The binder covers a mostly helical face of CarH, a transcriptional repressor from Myxococcus xanthus, where charged residues lie alongside nonpolar side chains, short stretches of strand and connecting loops. All structures and outcomes described here are computed, and none has been measured.

Target sequence: MAERTYRINIAAELAGVRVELIRAWERRYGVLTPRRTPAGYRAYTDRDVAVLKQLKRLTDEGVAISEAAKLLPQLMEGLEAEVAGRGASQDARPHAETWRESMLAATQAYDQPRVSDVLDEVLAALPPLKAFDEVLAPLLCDVGERWESGTLTVAQEHLVSQMVRARLVSLLHAAPLGRHRHGVLACFPEEEHEMGLLGAALRLRHLGVRVTLLGQRVPAEDLGRAVLALRPDFVGLSTVASRSAEDFEDTLTRLRQALPRGLPVWVGGAAARSHQAVCERLAVHVFQGEEDWDRLAGT

The starting binder, a nanobody: QLQLVESGGGLVQPGGSLRLSCAASGFTFSNYAMSWVRQPHGKGLEYIADIEDKKGKTYYSDSVKGRFTISRDNAKNTLYLQMNSLKPEDTAMYYCARDKFYMFKLGMEHKGQGTQVTVSS

Modelled complex:
């Protein structure tokens, strides 16, 4: 069977390396010698993508590309042992949809061992943040939607939610302890949905932020006491449940008043995005997306 | 290559209407929630509306609720924003965005280069 190959733009996407860098690394350091197709374009193998991923990792860690190239033979010896039996190409399509479909089918059948097996596969194959973003969070959203529409029962929703939560807690325990900035994370009072808060905690820990996770059901007064004792650099708040503008403003006012005037307060979730003007009036930052992580982490 | 290309902006009088379009390519459009955000000159990004991929449920900021309508055509890989009863404070660069599951369930992952809407008084 023919080995799966990729054109340079696909290899770049798979490895997270710009096409221009791939060409420069190939030409200057000889780290790759891709074959040419009969049509004349470069064909990159799965091994070539693995090489690019290693070079990307090392250079992201601050290793000069010339030094990374010197380290590559030893690194590839271990990787080649892991992939030695792969002579035939597979579909290069992402596995995230397949994993989600498998877990959904197992959830419908109440097959807890199968859900566990697929979760183990995901976490073995992906870094924690990528596993959360591409598989776990989308799965939980799909499950919640199906529960609301009646195509899943409460018991099915609970089965998968409990198992995913347990794995997120484990990932948090294994995540690096932060050494820069200190954030206190909590849900709005009476907010029951904590999965987004757990995902935020995981992300911040991987950005080097120290996180104190208070979770759900923390009254505003108690949050204020914790902040006075902990003296964090910011507070992050989560609210998912739909709220009227009046209820949102009343609740956020109580929370803001319980916290020091100059302390940065961030709020995220659907209700916060819907009531952005209220947040601005109360000097509360609204989390909008990817560009806000650096601001939140202070980098 | 993921691309989002906004169009349909322009100059309009207060009380007027515009329809923005966003052509999407390089990903399976029907699998993603999509949103519109705007950036008034010299200010930060402001959330406008989003639409879910599965049920097509829509959500709006208080500032545009009742005046703006978000919609999608999955067969054409296109997102739309119908803007009615436009006000001078709606003047901004408008972006469409593909949403991703982040800190608080959904958040903007990628945005296009934007289309300018100017409501002159």
């Amino acid at each position: 069977m023919a080995e799966r190959t990729y054109r340079i733009n696909i290899a770049a996407e798979l490895a997270g390396v710009r096409v221009e860098l791939i060409r420069a690394w190939e030409r200057r350091y000889g780290v790759l010698t891709p074959r040419r197709t009969p049509a004349g374009y470069r064909a990159y193998t799965d091994r070539d993508v693995a090489v690019l991923k290693q070079l990307k990792r090392l250079t992201d860690e601050g290793v000069a590309i010339s030094e990374a190239a010197k380290l590559l033979p030893q690194l590839m010896e271990g990787l080649e042992a892991e992939v030695a039996g792969r002579g035939a190409s597979q579909d290069a399509r992402p596995h995230a949809e397949t994993w989600r479909e498998s877990m959904l089918a197992a959830t419908q059948a109440y097959d807890q061992p199968r859900v566990s097996d697929v979760l183990d596969e995901v976490l073995a194959a992906l870094p924690p943040l990528k596993a959360f973003d591409e598989v776990l969070a989308p799965l939980l959203c799909d499950v919640g939607e199906r529960w609301e529409s009646g195509t899943l029962t409460v018991a099915q929703e609970h089965l998968v939610s409990q198992m995913v939560r347990a794995r997120l807690v484990s990932l948090l325990h294994a995540a690096p302890l932060g050494r820069h900035r200190h954030g206190v994370l909590a849900c709005f009072p009476e907010e029951e949905h904590e999965m987004g808060l757990l995902g935020a905690a995981l992300r911040l820990r991987h950005l080097g932020v120290r996180v104190t996770l208070l979770g759900q059901r923390v009254p505003a007064e108690d949050l204020g006491r914790a902040v006075l004792a902990l003296r964090p650099d910011f507070v992050g708040l989560s609210t998912v449940a739909s709220r009227s503008a009046e209820d949102f403003e009343d609740t956020l006012t109580r929370l803001r008043q319980a916290l020091p005037r100059g302390l940065p307060v961030w709020v995220g979730g659907a209700a916060a995005r819907s009531h952005q003007a209220v947040c601005e009036r109360l000097a509360v930052h609204v989390f909008q997306g990817e560009e806000d992580w650096d601001r939140l982490a202070g980098t | 290559q993921l691309q989002l290309v906004e169009s349909g902006g322009g100059l309009v009088q207060p009380g007027g209407s515009l329809r923005l379009s966003c052509a999407a390519s390089g990903f399976t459009f029907s699998n993603y929630a999509m949103s519109w955000v705007r950036q008034p000159h010299g200010k930060g990004l402001e959330y406008i509306a989003d639409i879910e991929d599965k049920k097509g449920k829509t959500y709006y900021s208080d500032s545009v609720k009742g005046r703006f309508t978000i919609s999608r055509d999955n067969a054409k890989n296109t997102l739309y924003l119908q803007m009615n009863s436009l006000k001078p404070e709606d003047t901004a660069m408008y972006y469409c965005a593909r949403d991703k599951f982040y800190m608080f369930k959904l958040g903007m992952e990628h945005k296009g280069q934007g289309t300018q809407v100017t409501v002159s008084s």

Numbering is sequential along each chain and follows no antibody scheme. Each round makes substitutions in the parent sequence, the best binder so far, and is judged against it.

What happens with Asp99Glu, Met103Thr and Glu109Leu? Binder Met103 rests against target Ala200, Phe287, Trp293 and Leu296, while Asp99 and Glu109 only graze target Arg273 and Glu290, respectively.

Result: Predicted affinity falls, and the parent sequence stays. The variant cannot be placed reliably. Threonine may be too short and polar to replace methionine, but the substitutions are not tested separately.

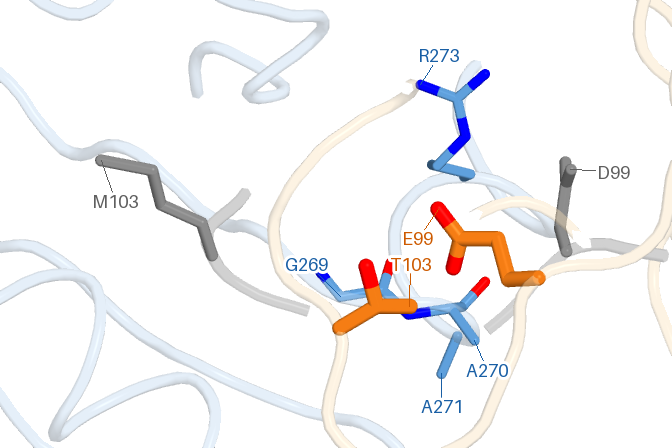
Met103Thr and Asp99Glu near target Ala270 and Arg273, with the old binder laid onto the new pose, old side chains gray, new ones orange and target residues blue. Only one of the repeated predictions is pictured each time, with dashes for its possible hydrogen bonds; only those that persist from model to model count as bonds in the text.

How do Ser35Trp, Phe101Ile, Tyr102His and Glu109Thr fare together? Binder Ser35 has no steady contact, Phe101 touches target Ala137, and Tyr102 hydrogen-bonds to target Glu290, which binder Glu109 brushes.

Result: The set is inferior by the score and is dropped. No dependable binding geometry emerges, perhaps because two aromatic interface residues change at once.

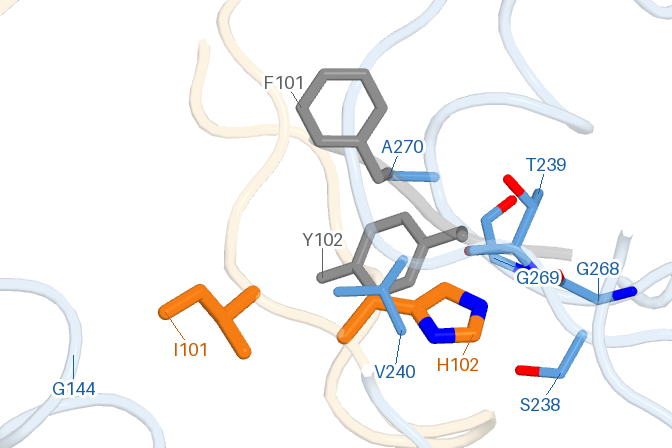
Tyr102His and Phe101Ile near target Ser238, Val240 and Ala270, with the old binder overlaid on the new pose.

What do Glu52Ser, Met103Trp, Leu106Gly and Glu109Asp do? Binder Glu52 sits near the like-charged target Glu145, and Leu106 has a backbone hydrogen bond with target Arg273. Binder Met103 lies against the nonpolar patch around target Ala200, and binder Glu109 grazes target Glu290.

Result: The combination is predicted to improve binding and becomes the parent sequence. Trp103 contacts target Leu197, Ala200, Gly236, Ser238, Gly268 and Phe287, while the other new residues touch only lightly. Binder Lys105 gains a salt bridge to target Glu145, and binder Phe104 trades target Gly268 for Leu140. Fuller packing and relief of charge repulsion are both plausible contributors.

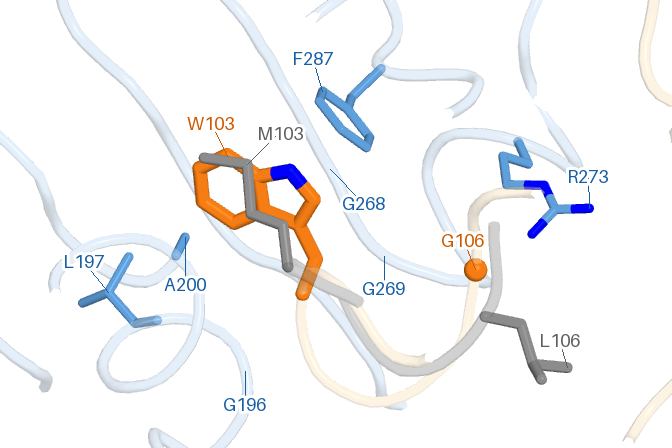
Met103Trp and Leu106Gly with target Leu197, Ala200, Arg273 and Phe287.

What about Ser52Glu, Lys57Ala, Trp103Met and Asp109Glu? Binder Lys57 lies against target Glu145 and pairs with target Glu148. Trp103 occupies the pocket around target Ala200, while binder Ser52 and Asp109 make marginal contact.

Result: Predicted affinity falls sharply, with no trustworthy placement, and the set is discarded. It removes a positive charge and adds a negative one beside target glutamates while also shrinking residue 103, any of which could matter.

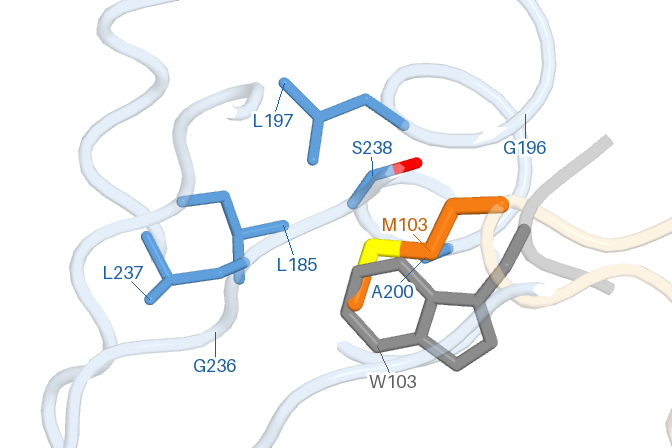
Trp103Met with target Leu185, Leu197, Ala200 and Leu237.

What if Lys57 stays while Ser52Glu, Trp103Met and Asp109Arg are made? Binder Ser52 skims target Glu145, Trp103 sits in the pocket, and Asp109 skims target Glu290.

Result: This variant is far inferior by the score and is not kept. Its position on the target is uncertain. Keeping Lys57 and offering target Glu290 a positive partner apparently cannot offset the other changes.

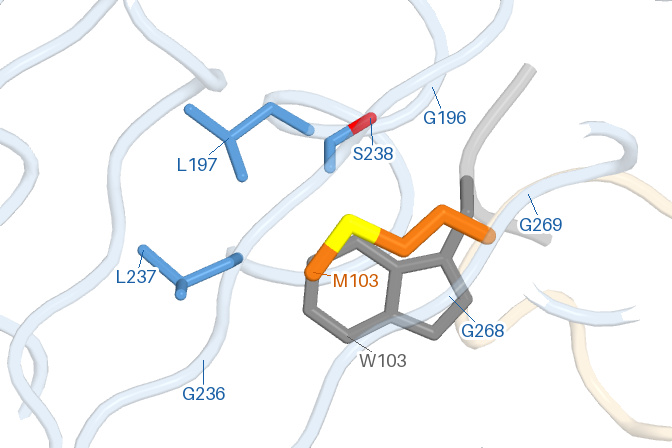
Trp103Met with target Leu197, Gly236, Ser238 and Gly268.

How does Lys105His fare alone? Binder Lys105 touches target Cys141 and forms a salt bridge with target Glu145.

Result: Predicted binding is essentially unchanged, so lysine stays. His105 leans on target Ala270 instead. Binder Tyr32 gains a hydrogen bond to target Arg93, although binder Arg98 brings a like charge near that residue. The new contacts may roughly balance the lost salt bridge.

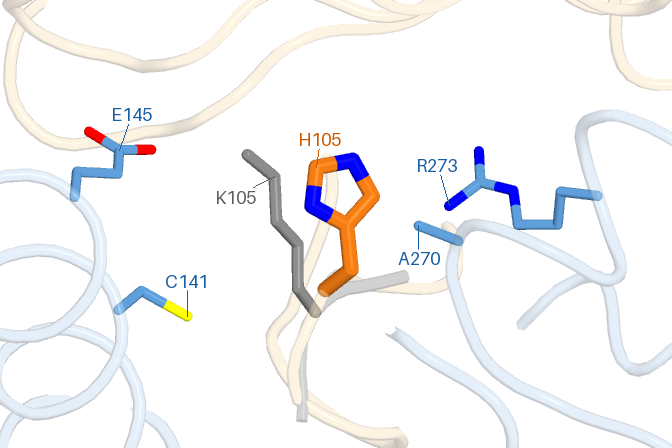
Lys105His with target Cys141, Glu145, Ala270 and Arg273.

What follows from Ser52Glu, Trp103Met and Asp109Glu? In the parent sequence, Trp103 reaches from target Leu197 to Phe287, while binder Ser52 and Asp109 lightly touch target Glu145 and Glu290.

Result: The trio is computed to be strongly unfavorable, yields no reliable complex and is rejected. This variant is the starting binder plus Leu106Gly, so the glycine alone does not account for the earlier gain.

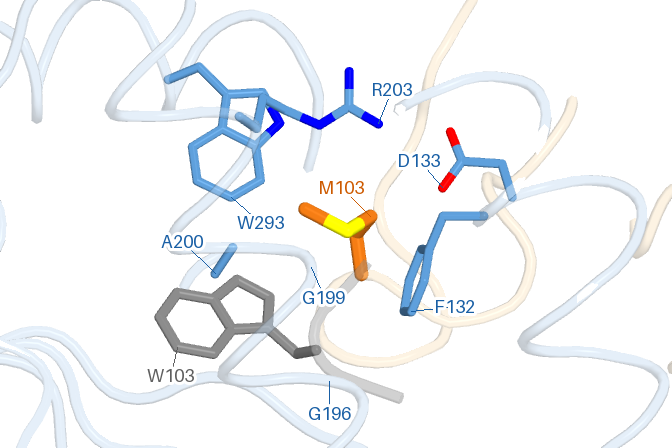
Trp103Met with target Phe132, Ala200, Arg203 and Trp293.

What does Lys105Arg do? It replaces the binder lysine that lies against target Cys141 and pairs with target Glu145.

Result: Predicted affinity rises sharply, and Arg105 joins the parent sequence. It keeps the salt bridge but leaves target Cys141. Elsewhere, binder Asp50 pairs with target Arg273, and binder Tyr47 and Lys55 gain contact with target Ser274 and Glu145, respectively. Arginine's longer reach and broad charged tip may hold the bridge while letting neighboring surfaces settle together.

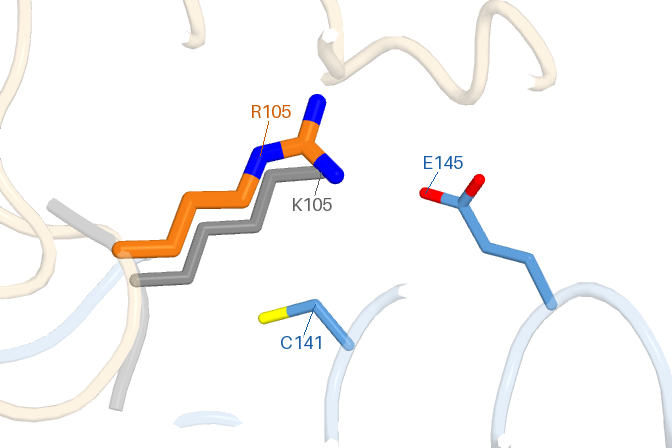
Lys105Arg with target Cys141 and Glu145.

How do Phe101His and Trp103Leu compare with the parent sequence? Binder Phe101 covers target Ala137, Pro138 and Cys141. Trp103 now meets target Ala200, Gly236, Leu237, Ser238, Gly268, Phe287 and Trp293.

Result: The pair is slightly inferior by the score and is set aside. His101 retains the same partners, whereas Leu103 keeps only target Ala200, Gly268 and Phe287. New contacts elsewhere, including binder Tyr102 against target Asp133, may cushion the loss of packing.

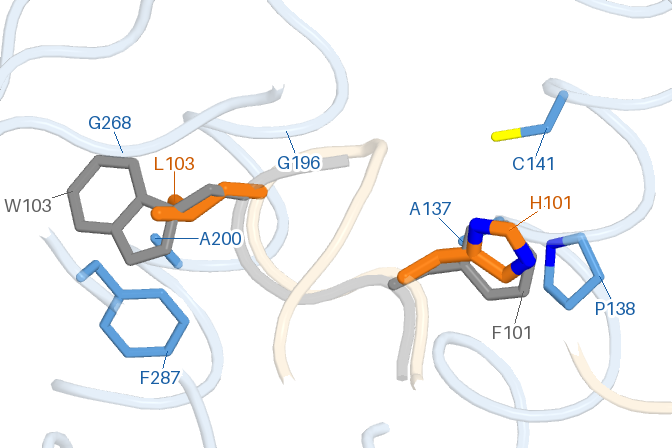
Trp103Leu and Phe101His with target Ala137, Pro138, Ala200 and Phe287.

What is the effect of Lys57Asn with Tyr102Glu? Binder Lys57 forms a salt bridge with target Glu148. Tyr102 hydrogen-bonds to target Glu290 and nestles against target Arg203, Phe287, Gly289 and Trp293.

Result: These substitutions are predicted to impair binding severely and are not retained. No convincing arrangement is found. Losing the salt bridge and putting an acid beside target Glu290 in place of a well-packed ring are both likely costs, which this round cannot separate.

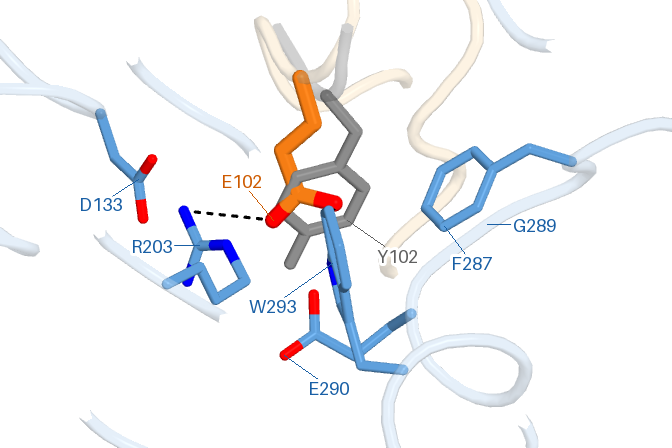
Tyr102Glu with target Arg203, Phe287, Glu290 and Trp293.

What happens when Phe101Tyr and Phe104Tyr each add a hydroxyl? Binder Phe101 rests on target Ala137, Pro138 and Cys141, and binder Phe104 on target Leu140, Cys141, Met195 and Val240.

Result: The pair is computed to be favorable, and both are carried forward. Tyr101 keeps the same neighbors. Tyr104 hydrogen-bonds to the backbone of target Leu140 and exchanges target Met195 for His193, while binder Arg105 gains a backbone hydrogen bond with target Ala270. The contacts suggest that Tyr104 contributes, although neither tyrosine is tested alone.

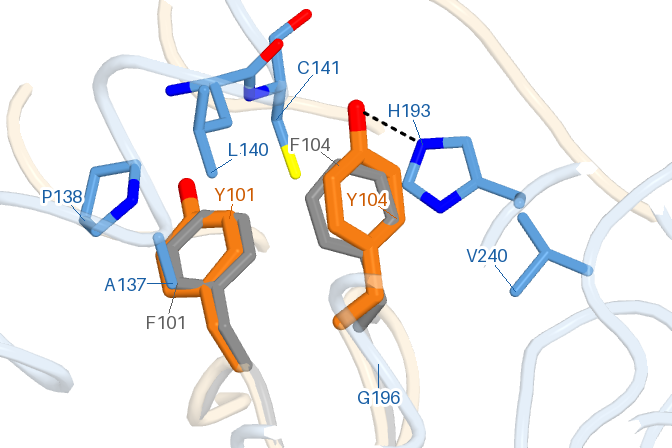
Phe104Tyr and Phe101Tyr with target Ala137, Leu140, Cys141 and His193.

How does Gly106Gln fare? Binder Gly106 makes only glancing contact with target Arg273 and Phe287.

Result: Predicted affinity falls steeply, so glycine remains. Gln106 presses against target Arg273, which loses its salt bridge to binder Asp50. Links from binder Ser52 and Asp53 to target Glu145 and Arg100 also disappear, despite new hydrogen bonds elsewhere. A side chain here may crowd the target arginine or alter the loop's shape.

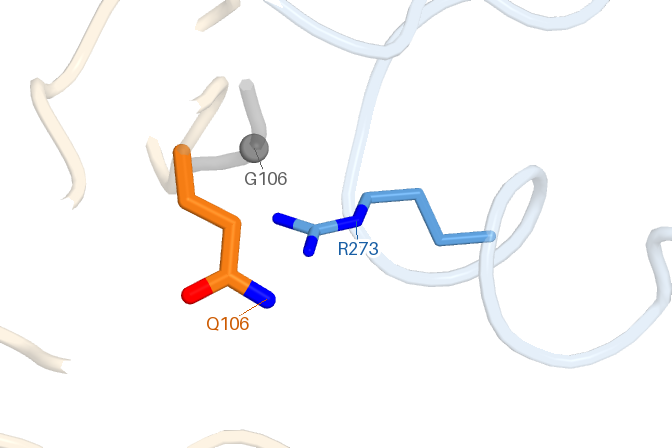
Gly106Gln with target Arg273.

What does Arg105His do? Binder Arg105 pairs with target Glu145 and lies against target Ala270, sharing a backbone hydrogen bond with it.

Result: The substitution is predicted to impair binding, and arginine stays. His105 touches target Gly269 and Ala270 but makes neither polar link, and binder Asp50 and Asp53 lose their salt bridges. Shorter and mostly neutral, histidine probably cannot support the same arrangement. This fits its earlier tie with lysine, which arginine outranks.

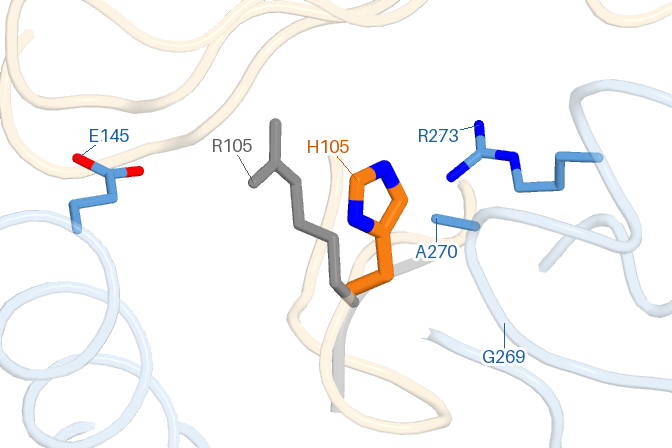
Arg105His with target Glu145, Gly269, Ala270 and Arg273.

What about Trp103Leu by itself? Binder Trp103 spans the pocket from target Ala200 and Trp293 to the target strand carrying Gly236, Leu237 and Ser238.

Result: It is computed to be strongly unfavorable, and tryptophan is kept. Leu103 reaches only target Gly268 and Phe287. Binder Lys54 loses its salt bridge to target Glu97, and binder Asp53 approaches the like-charged target Glu145. Leucine probably underfills the pocket. The loss is only slight in the earlier variant with His101 and Phe104, so the cost seems to depend on the surrounding loop.

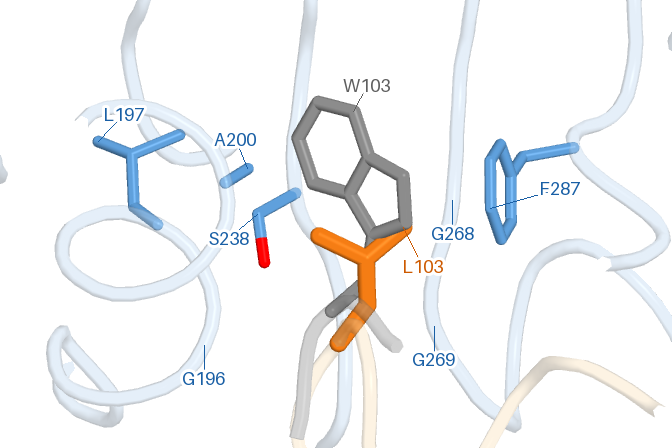
Trp103Leu with target Leu197, Ala200, Gly268 and Phe287.

The best design overall carries Glu52Ser, Phe101Tyr, Met103Trp, Phe104Tyr, Lys105Arg, Leu106Gly and Glu109Asp. It is far superior to the start by the score, and its interface is modelled with confidence.

Final sequence: QLQLVESGGGLVQPGGSLRLSCAASGFTFSNYAMSWVRQPHGKGLEYIADISDKKGKTYYSDSVKGRFTISRDNAKNTLYLQMNSLKPEDTAMYYCARDKYYWYRGGMDHKGQGTQVTVSS

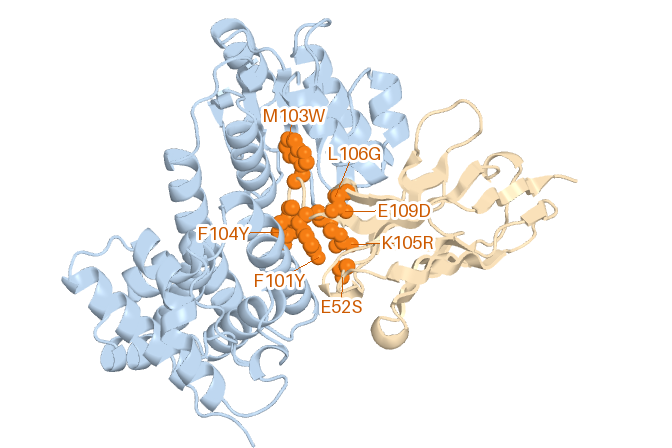
The whole final complex, with the target pale blue, the binder pale orange and side chains that differ from the start shown as orange spheres.

What does this target want from a binder? The predictions favor an aromatic run at binder positions 101 to 104, in the third binding loop. Tryptophan at 103 fills the pocket around target Ala200 and Phe287. Tyrosines suit 101 against target Pro138, 102 beside target Glu290 and 104 at the backbone of target Leu140, though their evidence comes from combined substitutions. Single substitutions support Trp103, Arg105 facing target Glu145, and Gly106 beside target Arg273.

Near target Glu145 and Glu148, the favored designs carry a small neutral residue at binder position 52 and lysine at 57, neither tested alone. The predictions argue against smaller side chains at 103, lysine or histidine in place of Arg105, glutamine at 106, and combinations that put glutamate at 52 or 102 beside the target's own acids.